Designing a minibinder for ribosomal protein bS6

The target is small ribosomal subunit protein bS6 from Hyphomicrobiales.

Target sequence: MPLYEHVYLARQDITNQQVESITKSIEDTVKDEGGSIDRIEYWGLRQLAYKIKKNRKAHYTMMNINASSETLKKVERQISLNENILRHISIKVDKFEDGPSLMMNSRSTESSE

Starting binder sequence: GKEEIKKELEELKIELKNLTPKDIIKVMEKAYKLFIKIKKSKDLSKEEKKEFIKNLRSFARAFLAIIIENKSSKEKDYYVDFLKELSNQ

Co-folded model of the target and the binder:
Amino acid sequence: MPLYEHVYLARQDITNQQVESITKSIEDTVKDEGGSIDRIEYWGLRQLAYKIKKNRKAHYTMMNINASSETLKKVERQISLNENILRHISIKVDKFEDGPSLMMNSRSTESSE
Amino acid sequence: GKEEIKKELEELKIELKNLTPKDIIKVMEKAYKLFIKIKKSKDLSKEEKKEFIKNLRSFARAFLAIIIENKSSKEKDYYVDFLKELSNQ
């Protein structure tokens, strides 16, 4: 079954809990279609190099998706209809990278103040 | 040589830590040129090439994250092909 590394960016003005709900919804779609999620990494609310739809920051989430191309198309359609998601990208890979992403090591706890 | 490649890898890592490179195109070109340099090197053993490619490949998710901001779909597609090749090493 195909493997995809997927990243999506969410609007800065939603909460971490709302990001988790989006990720859960994507995970549920994948599982309902017979796929699985091998890894989920939340990289935090981070500064954008360029504004996207008036956002200067975005919530970054990475998902390792094991699913058919048809399932990924459904996920991408679901994402395109979600107004809280600014951008997304997926690439097909032969194997997932082992261990946590570089961003997990450099991620700092975001201060509420 | 080996030291130049190590230095270039470290520079890329620093530029990628915050996911806010000043010039996404330049970072991606630098990454691609380094990938080719490693693959075509006559000075590196097969094992050394694998180690350096593995190191560069560990940046693939960060590369994916920075190209997602690019507004041009043509440039995005170009670097997507590179990232597919890199991730499959």

Every structure and binding outcome here is a prediction drawn from a modeled interface, not a measurement.

1. What does A62Y do? The binder's A62, in helix 3, rests against target M103. Result: Predicted affinity is far lower. The model cannot place the mutant reliably, so there are no new contacts to read. Tyrosine may be too bulky for the space alanine occupies.

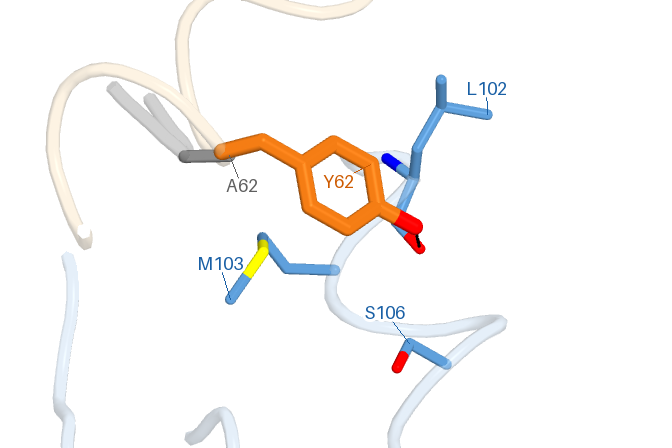
A62Y beside target L102, M103 and S106, with the old side chain in gray, the new one in orange and target residues in blue. In every panel, a dashed line is a polar contact in that particular model; the text counts only contacts that most of the models share.

2. How does R57Y fare? R57, also in helix 3, forms a salt bridge with target E97 and a hydrogen bond to the backbone of target K95, whose positive charge lies close by. Result: The mutant underperforms badly in silico, and its position on the target is uncertain. Losing the salt bridge probably costs more than any relief from charge repulsion returns.

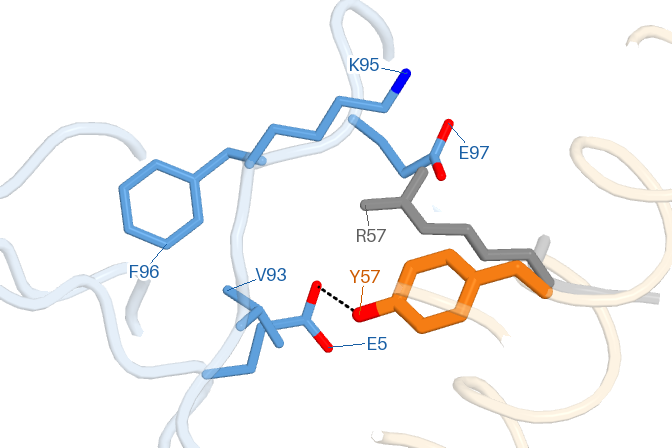
R57Y with target V93, K95, F96 and E97.

3. What happens with E69W? In helix 3, E69 lies against target L48 and A49 and hydrogen-bonds to Y60 and the A49 backbone. Result: Predicted binding is sharply reduced. No dependable complex emerges, plausibly because a large indole cannot reproduce the hydrogen bonds of a slim polar side chain.

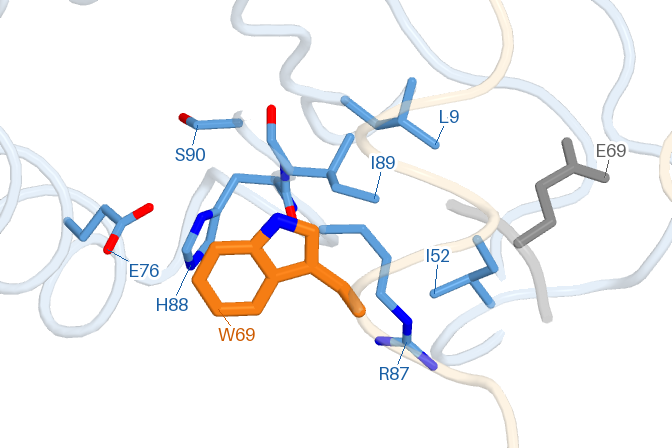
E69W laid onto the parent's pose, near target L9, I52 and R87.

4. What is the effect of R61G? From helix 3, R61 makes salt bridges with target E5 and E41, leans on W43 and M62, and hydrogen-bonds to N64, S101 and the backbones of E97 and G99. Result: Predicted affinity is lower. Glycine only grazes target W43 and M103, and binder L19 loses its contact with W43. The missing polar network is the likely cause, though glycine can also loosen a helix.

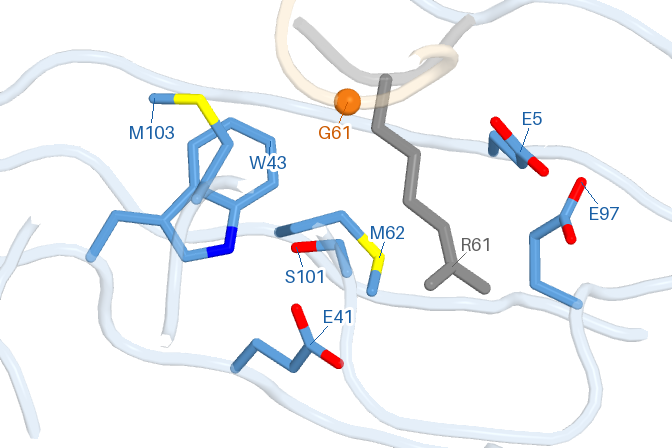
R61G among target E5, E41, W43, M62, E97 and S101.

5. What comes of R57Y + L83Y? R57 pairs with target E97, while L83, in helix 4, just brushes target I91. Result: By the model, this mutant is much less likely to bind, and it has no trustworthy placement. R57Y alone already does similar damage, so the effect of L83Y cannot be read.

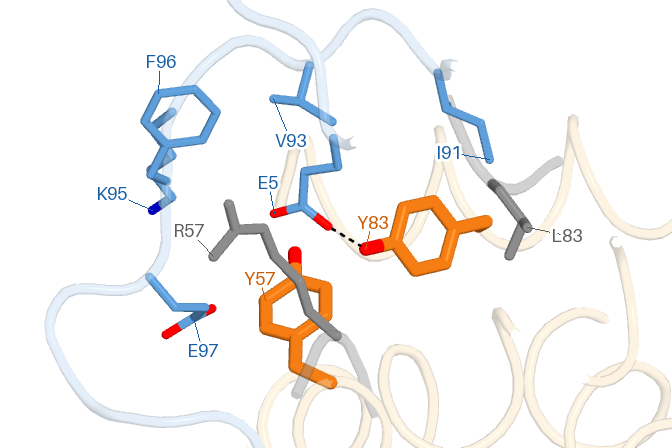
R57Y + L83Y with target E5, I91, V93 and E97.

6. How does the loop after helix 1 respond to N18Y + L19E? N18 makes slight contact with target R46, and L19 nestles against target W43, Y60 and M103. Result: Predicted binding is greatly reduced. The bound arrangement is unresolved. A carboxylate facing that hydrophobic patch is a plausible culprit, but neither mutation is tested alone.

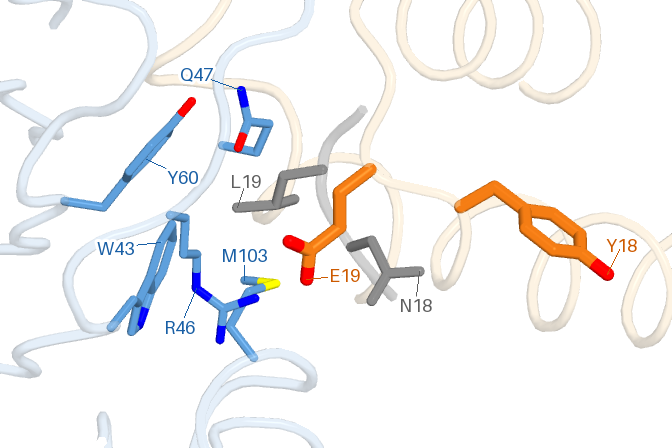
N18Y + L19E laid onto the parent's pose, by target W43, R46, Y60 and M103.

7. What about S58P + L64M, both in helix 3? S58 scarcely reaches target E97, whereas L64 sits on the target's strands at E5, V7, I89 and I91. Result: Predicted affinity is much lower, with no convincing complex. Proline tends to break helices, which makes it the likelier cause, although this pair does not separate the two effects.

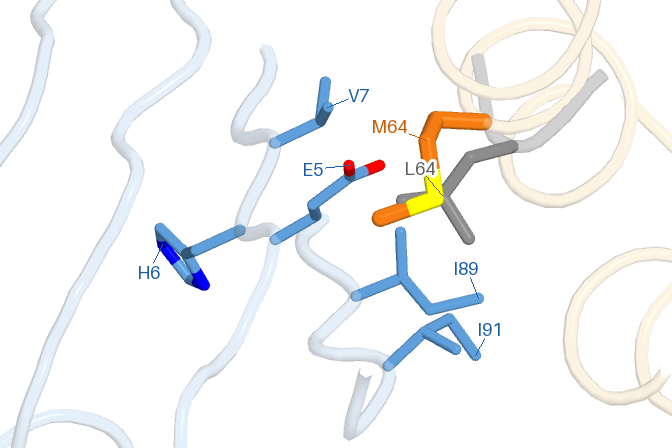
The L64M mutation over target E5, V7, I89 and I91.

8. What does S58D do? It replaces the same serine at the fringe of target E97, this time with no second mutation. Result: In silico, the mutant falls far below the parent sequence and cannot be positioned with confidence. Aspartate may repel E97 and, like proline, is a poor fit for the middle of a helix.

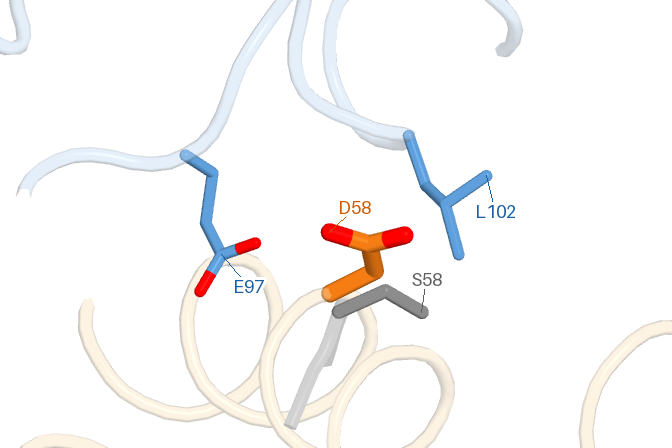
S58D near target E97 and L102.

9. How does R61F + A62F compare with the parent sequence? R61 holds the polar network around target E5 and E41, and A62 touches target M103. Result: The pair underperforms by a wide margin in silico, leaving no reliable contacts to inspect. Phenylalanine cannot replace arginine's salt bridges, and two adjacent rings may crowd the interface.

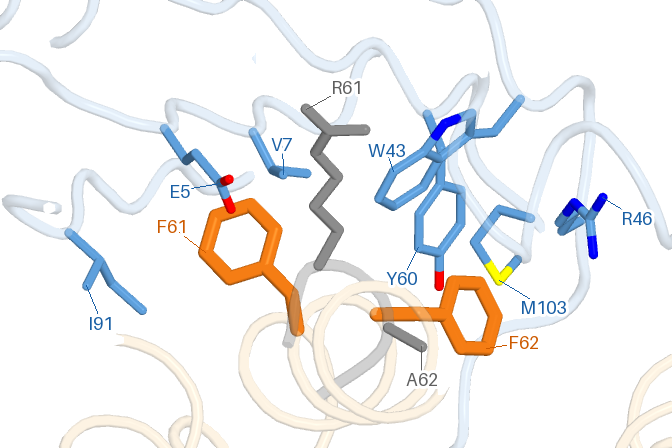
R61F + A62F with target E5, W43, Y60 and M103.

10. What follows from N88Q? Near the end of helix 4, N88 touches target D94 and hydrogen-bonds to its backbone. Result: Predicted binding is essentially unchanged, and the parent sequence keeps N88. Glutamine loses the hydrogen bond and only skims D94, suggesting that this contact contributes little.

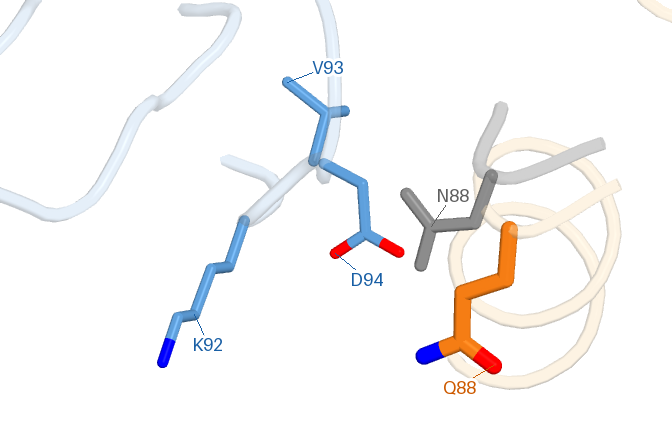
N88Q beside target K92, V93 and D94.

11. What is the outcome of R61Y? The arginine being replaced engages both the acidic E5 and E41 and the hydrophobic W43 and M62 of the target. Result: Predicted affinity is far lower, and the model settles on no clear binding mode. Tyrosine, like glycine and phenylalanine, lacks the positive charge that this site appears to favor.

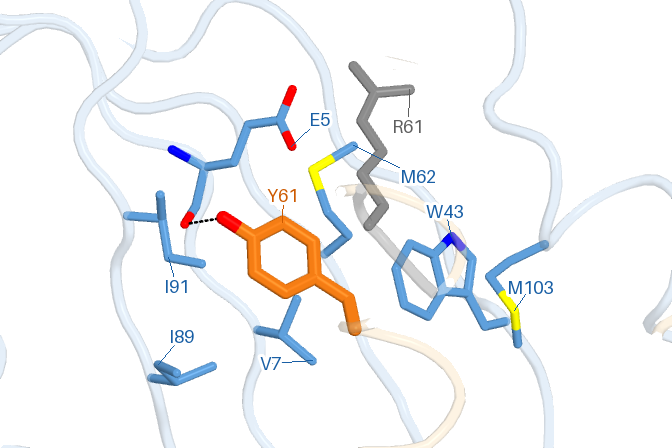
R61Y among target E5, V7, W43 and M62.

12. What happens with A60R? A60, in helix 3, has no consistent contact with the target. Result: Predicted binding is improved, and A60R enters the parent sequence. The arginine forms salt bridges with target E5 and E97, touches V93 and hydrogen-bonds to the K95 backbone. Binder R61 gives up its own bridge to E5, but a new positive charge between two glutamates seems to more than compensate.

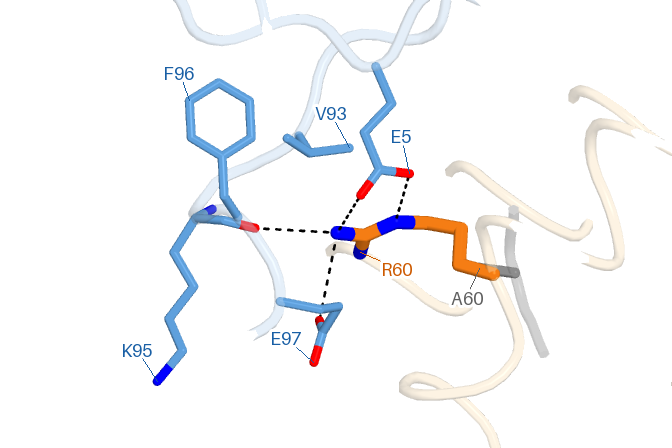
A60R with target E5, V93, K95 and E97.

13. How does E69Q fare? E69 contacts target L48 and A49, hydrogen-bonds to Y60 and the A49 backbone, and uses its own backbone to bond to target R87. Result: The mutant outperforms the parent sequence in silico and takes its place. Glutamine retains those hydrogen bonds and the L48 contact, while binder L19 and T20 regain target W43 and Q47, respectively. Given the tryptophan result, the site seems to want glutamate's shape and polarity without needing its charge.

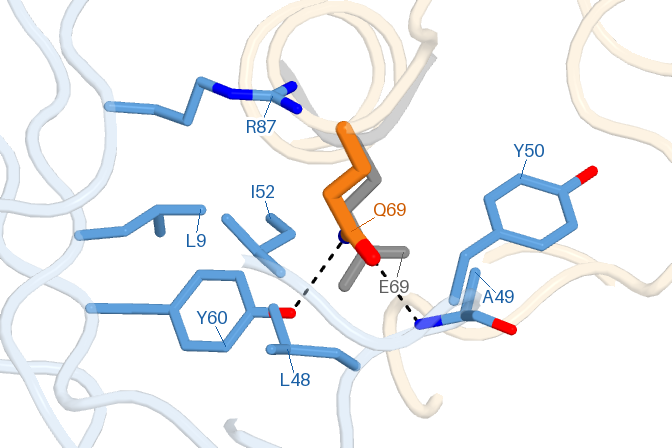
E69Q near target L48, A49, Y60 and R87.

14. What does A62F do on its own? In the current parent sequence, A62 still rests on target M103. Result: The model rates this mutant less likely to bind. The ring reaches target L102 as well as M103, but packing is lost between binder L19 and target W43, and between binder R57 and target E97. As with tyrosine, bulk here may disturb the surrounding fit.

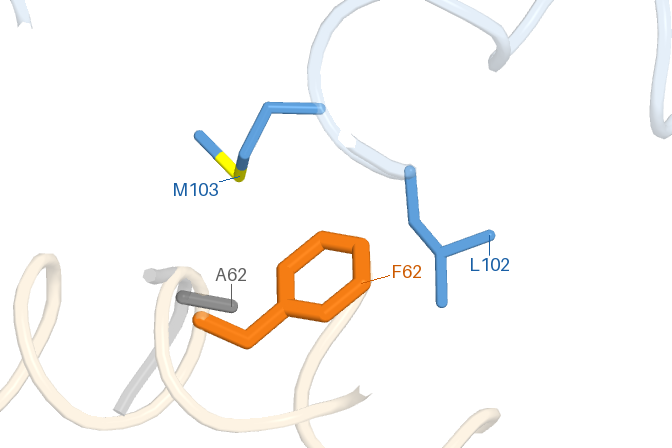
A62F against target L102 and M103.

15. What comes of R60K + L64M? R60 bridges target E5 and E97 and touches I91 and V93, while L64 covers target E5, V7, I89 and I91. Result: Predicted affinity is higher, and both mutations carry forward. Lysine keeps the salt bridges with less packing, methionine covers the same residues as leucine, and binder R61 recovers its bridge to E5. The flexible side chains may settle together more comfortably, though this mutant alone cannot divide the credit.

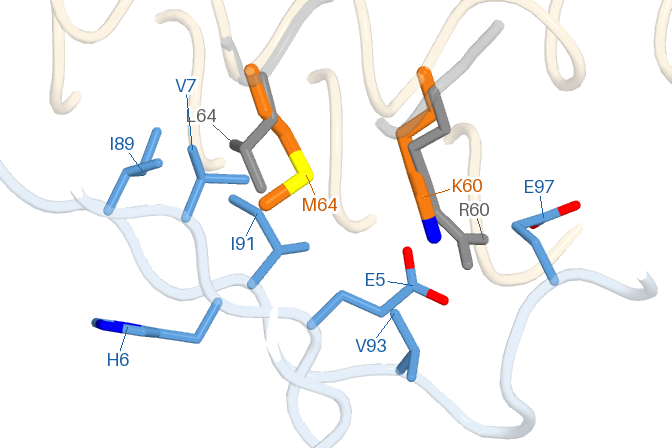
R60K + L64M over target E5, V7, I89, I91 and E97.

16. What happens when K60R restores arginine with M64 in place? K60 pairs with target E5 and E97. Result: Predicted binding is reduced, so lysine stays. Arginine makes the same salt bridges, but binder R61 again loses its bridge to E5, and hydrogen bonds from binder Q69 to target R87 and binder K76 to target H88 disappear. In this background, the smaller lysine probably shares E5 with R61 more easily.

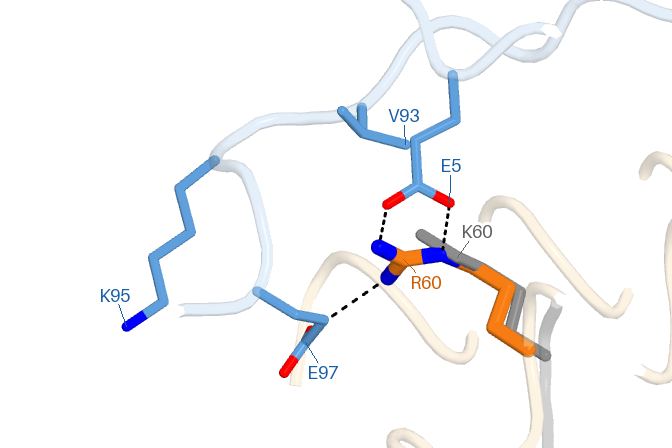
K60R beside target E5, V93, K95 and E97.

17. What is the effect of I68W? In helix 3, I68 fits against target L9, R87 and I89, and its backbone hydrogen-bonds to R87. Result: This mutant underperforms in silico. Tryptophan keeps the backbone bond and the I89 contact but no longer lies against L9 or R87, and binder N70 and K76 lose hydrogen bonds to the target. The ring is probably too large for the space isoleucine fills.

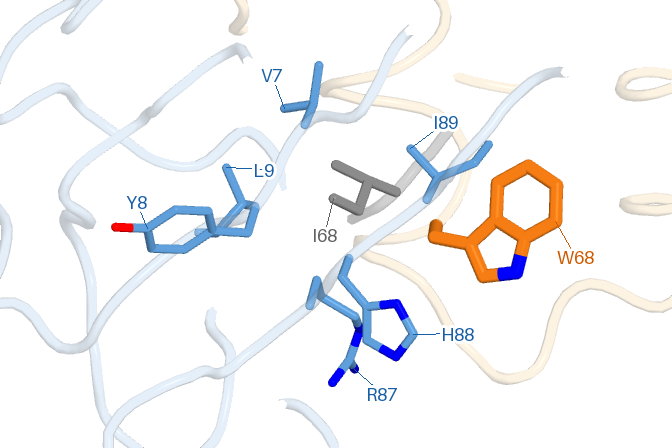
I68W with target L9, R87, H88 and I89.

18. How does V80K compare with the parent sequence? V80, in helix 4, contacts target I89 and I91. Result: Predicted affinity is about the same, and valine is retained. Lysine preserves both contacts, presumably through its hydrocarbon stem, and adds a hydrogen bond to the backbone of target S90. The contacts do not explain why this brings no gain.

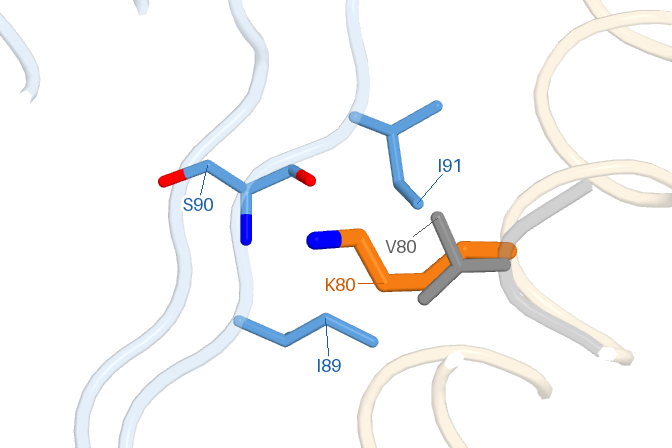
V80K next to target I89, S90 and I91.

19. What does L83K do? L83, a turn further along helix 4, now sits against target I91. Result: By the model, the mutant is far less likely to bind. Lysine trades I91 for a salt bridge with target E5 and a contact with V93, while binder L19 loses target Y60 and binder T20 loses target Q47 and L48. Another positive charge near E5, already paired with binder K60 and R61, may shift the binder at the loop's expense.

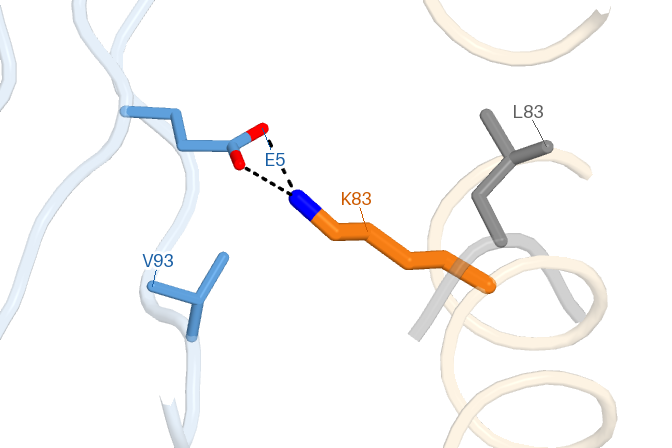
L83K near target E5 and V93, with the old binder laid onto the new pose.

The best design overall is mutant 15, which differs from the start by A60K + L64M + E69Q. Its predicted affinity is far higher than the starting binder's, and its interface is modeled with confidence.

Final binder sequence: GKEEIKKELEELKIELKNLTPKDIIKVMEKAYKLFIKIKKSKDLSKEEKKEFIKNLRSFKRAFMAIIIQNKSSKEKDYYVDFLKELSNQ

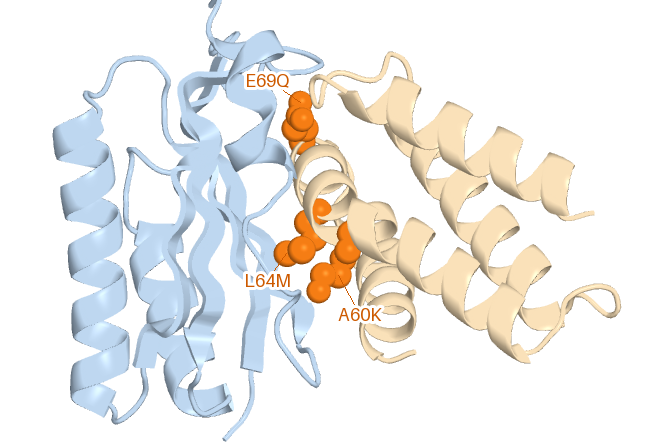
The final complex, with the target in pale blue, the binder in pale orange and the side chains that differ from the start as orange spheres.

What does this target want from a binder? The predictions favor an interface carried by helix 3, with positive side chains facing target E5 and E97: arginine at binder positions 57 and 61, and lysine at 60, where it beats arginine alongside M64. Further along the helix, they favor medium-sized hydrophobic residues, M64 and I68, over target V7, L9, I89 and I91. At binder position 69, neutral glutamine does best of the residues tried, hydrogen-bonding to target Y60 and the A49 backbone.

On the flanks, the favored design keeps binder L19 against target Y60 and M103, and binder L83 against target I91. Binder positions 80 and 88 each accept the one substitution tried with little predicted effect.

The predictions disfavor aromatic rings at binder positions 57, 61, 62, 68 and 69, with 62 best left small. They also argue against glycine at 61, aspartate at 58 and lysine at 83. Proline at 58 and glutamate at 19 look risky too, though each appears only in a double mutant. An added contact, even a salt bridge, seems to improve predicted binding only when the rest of the interface can accommodate it.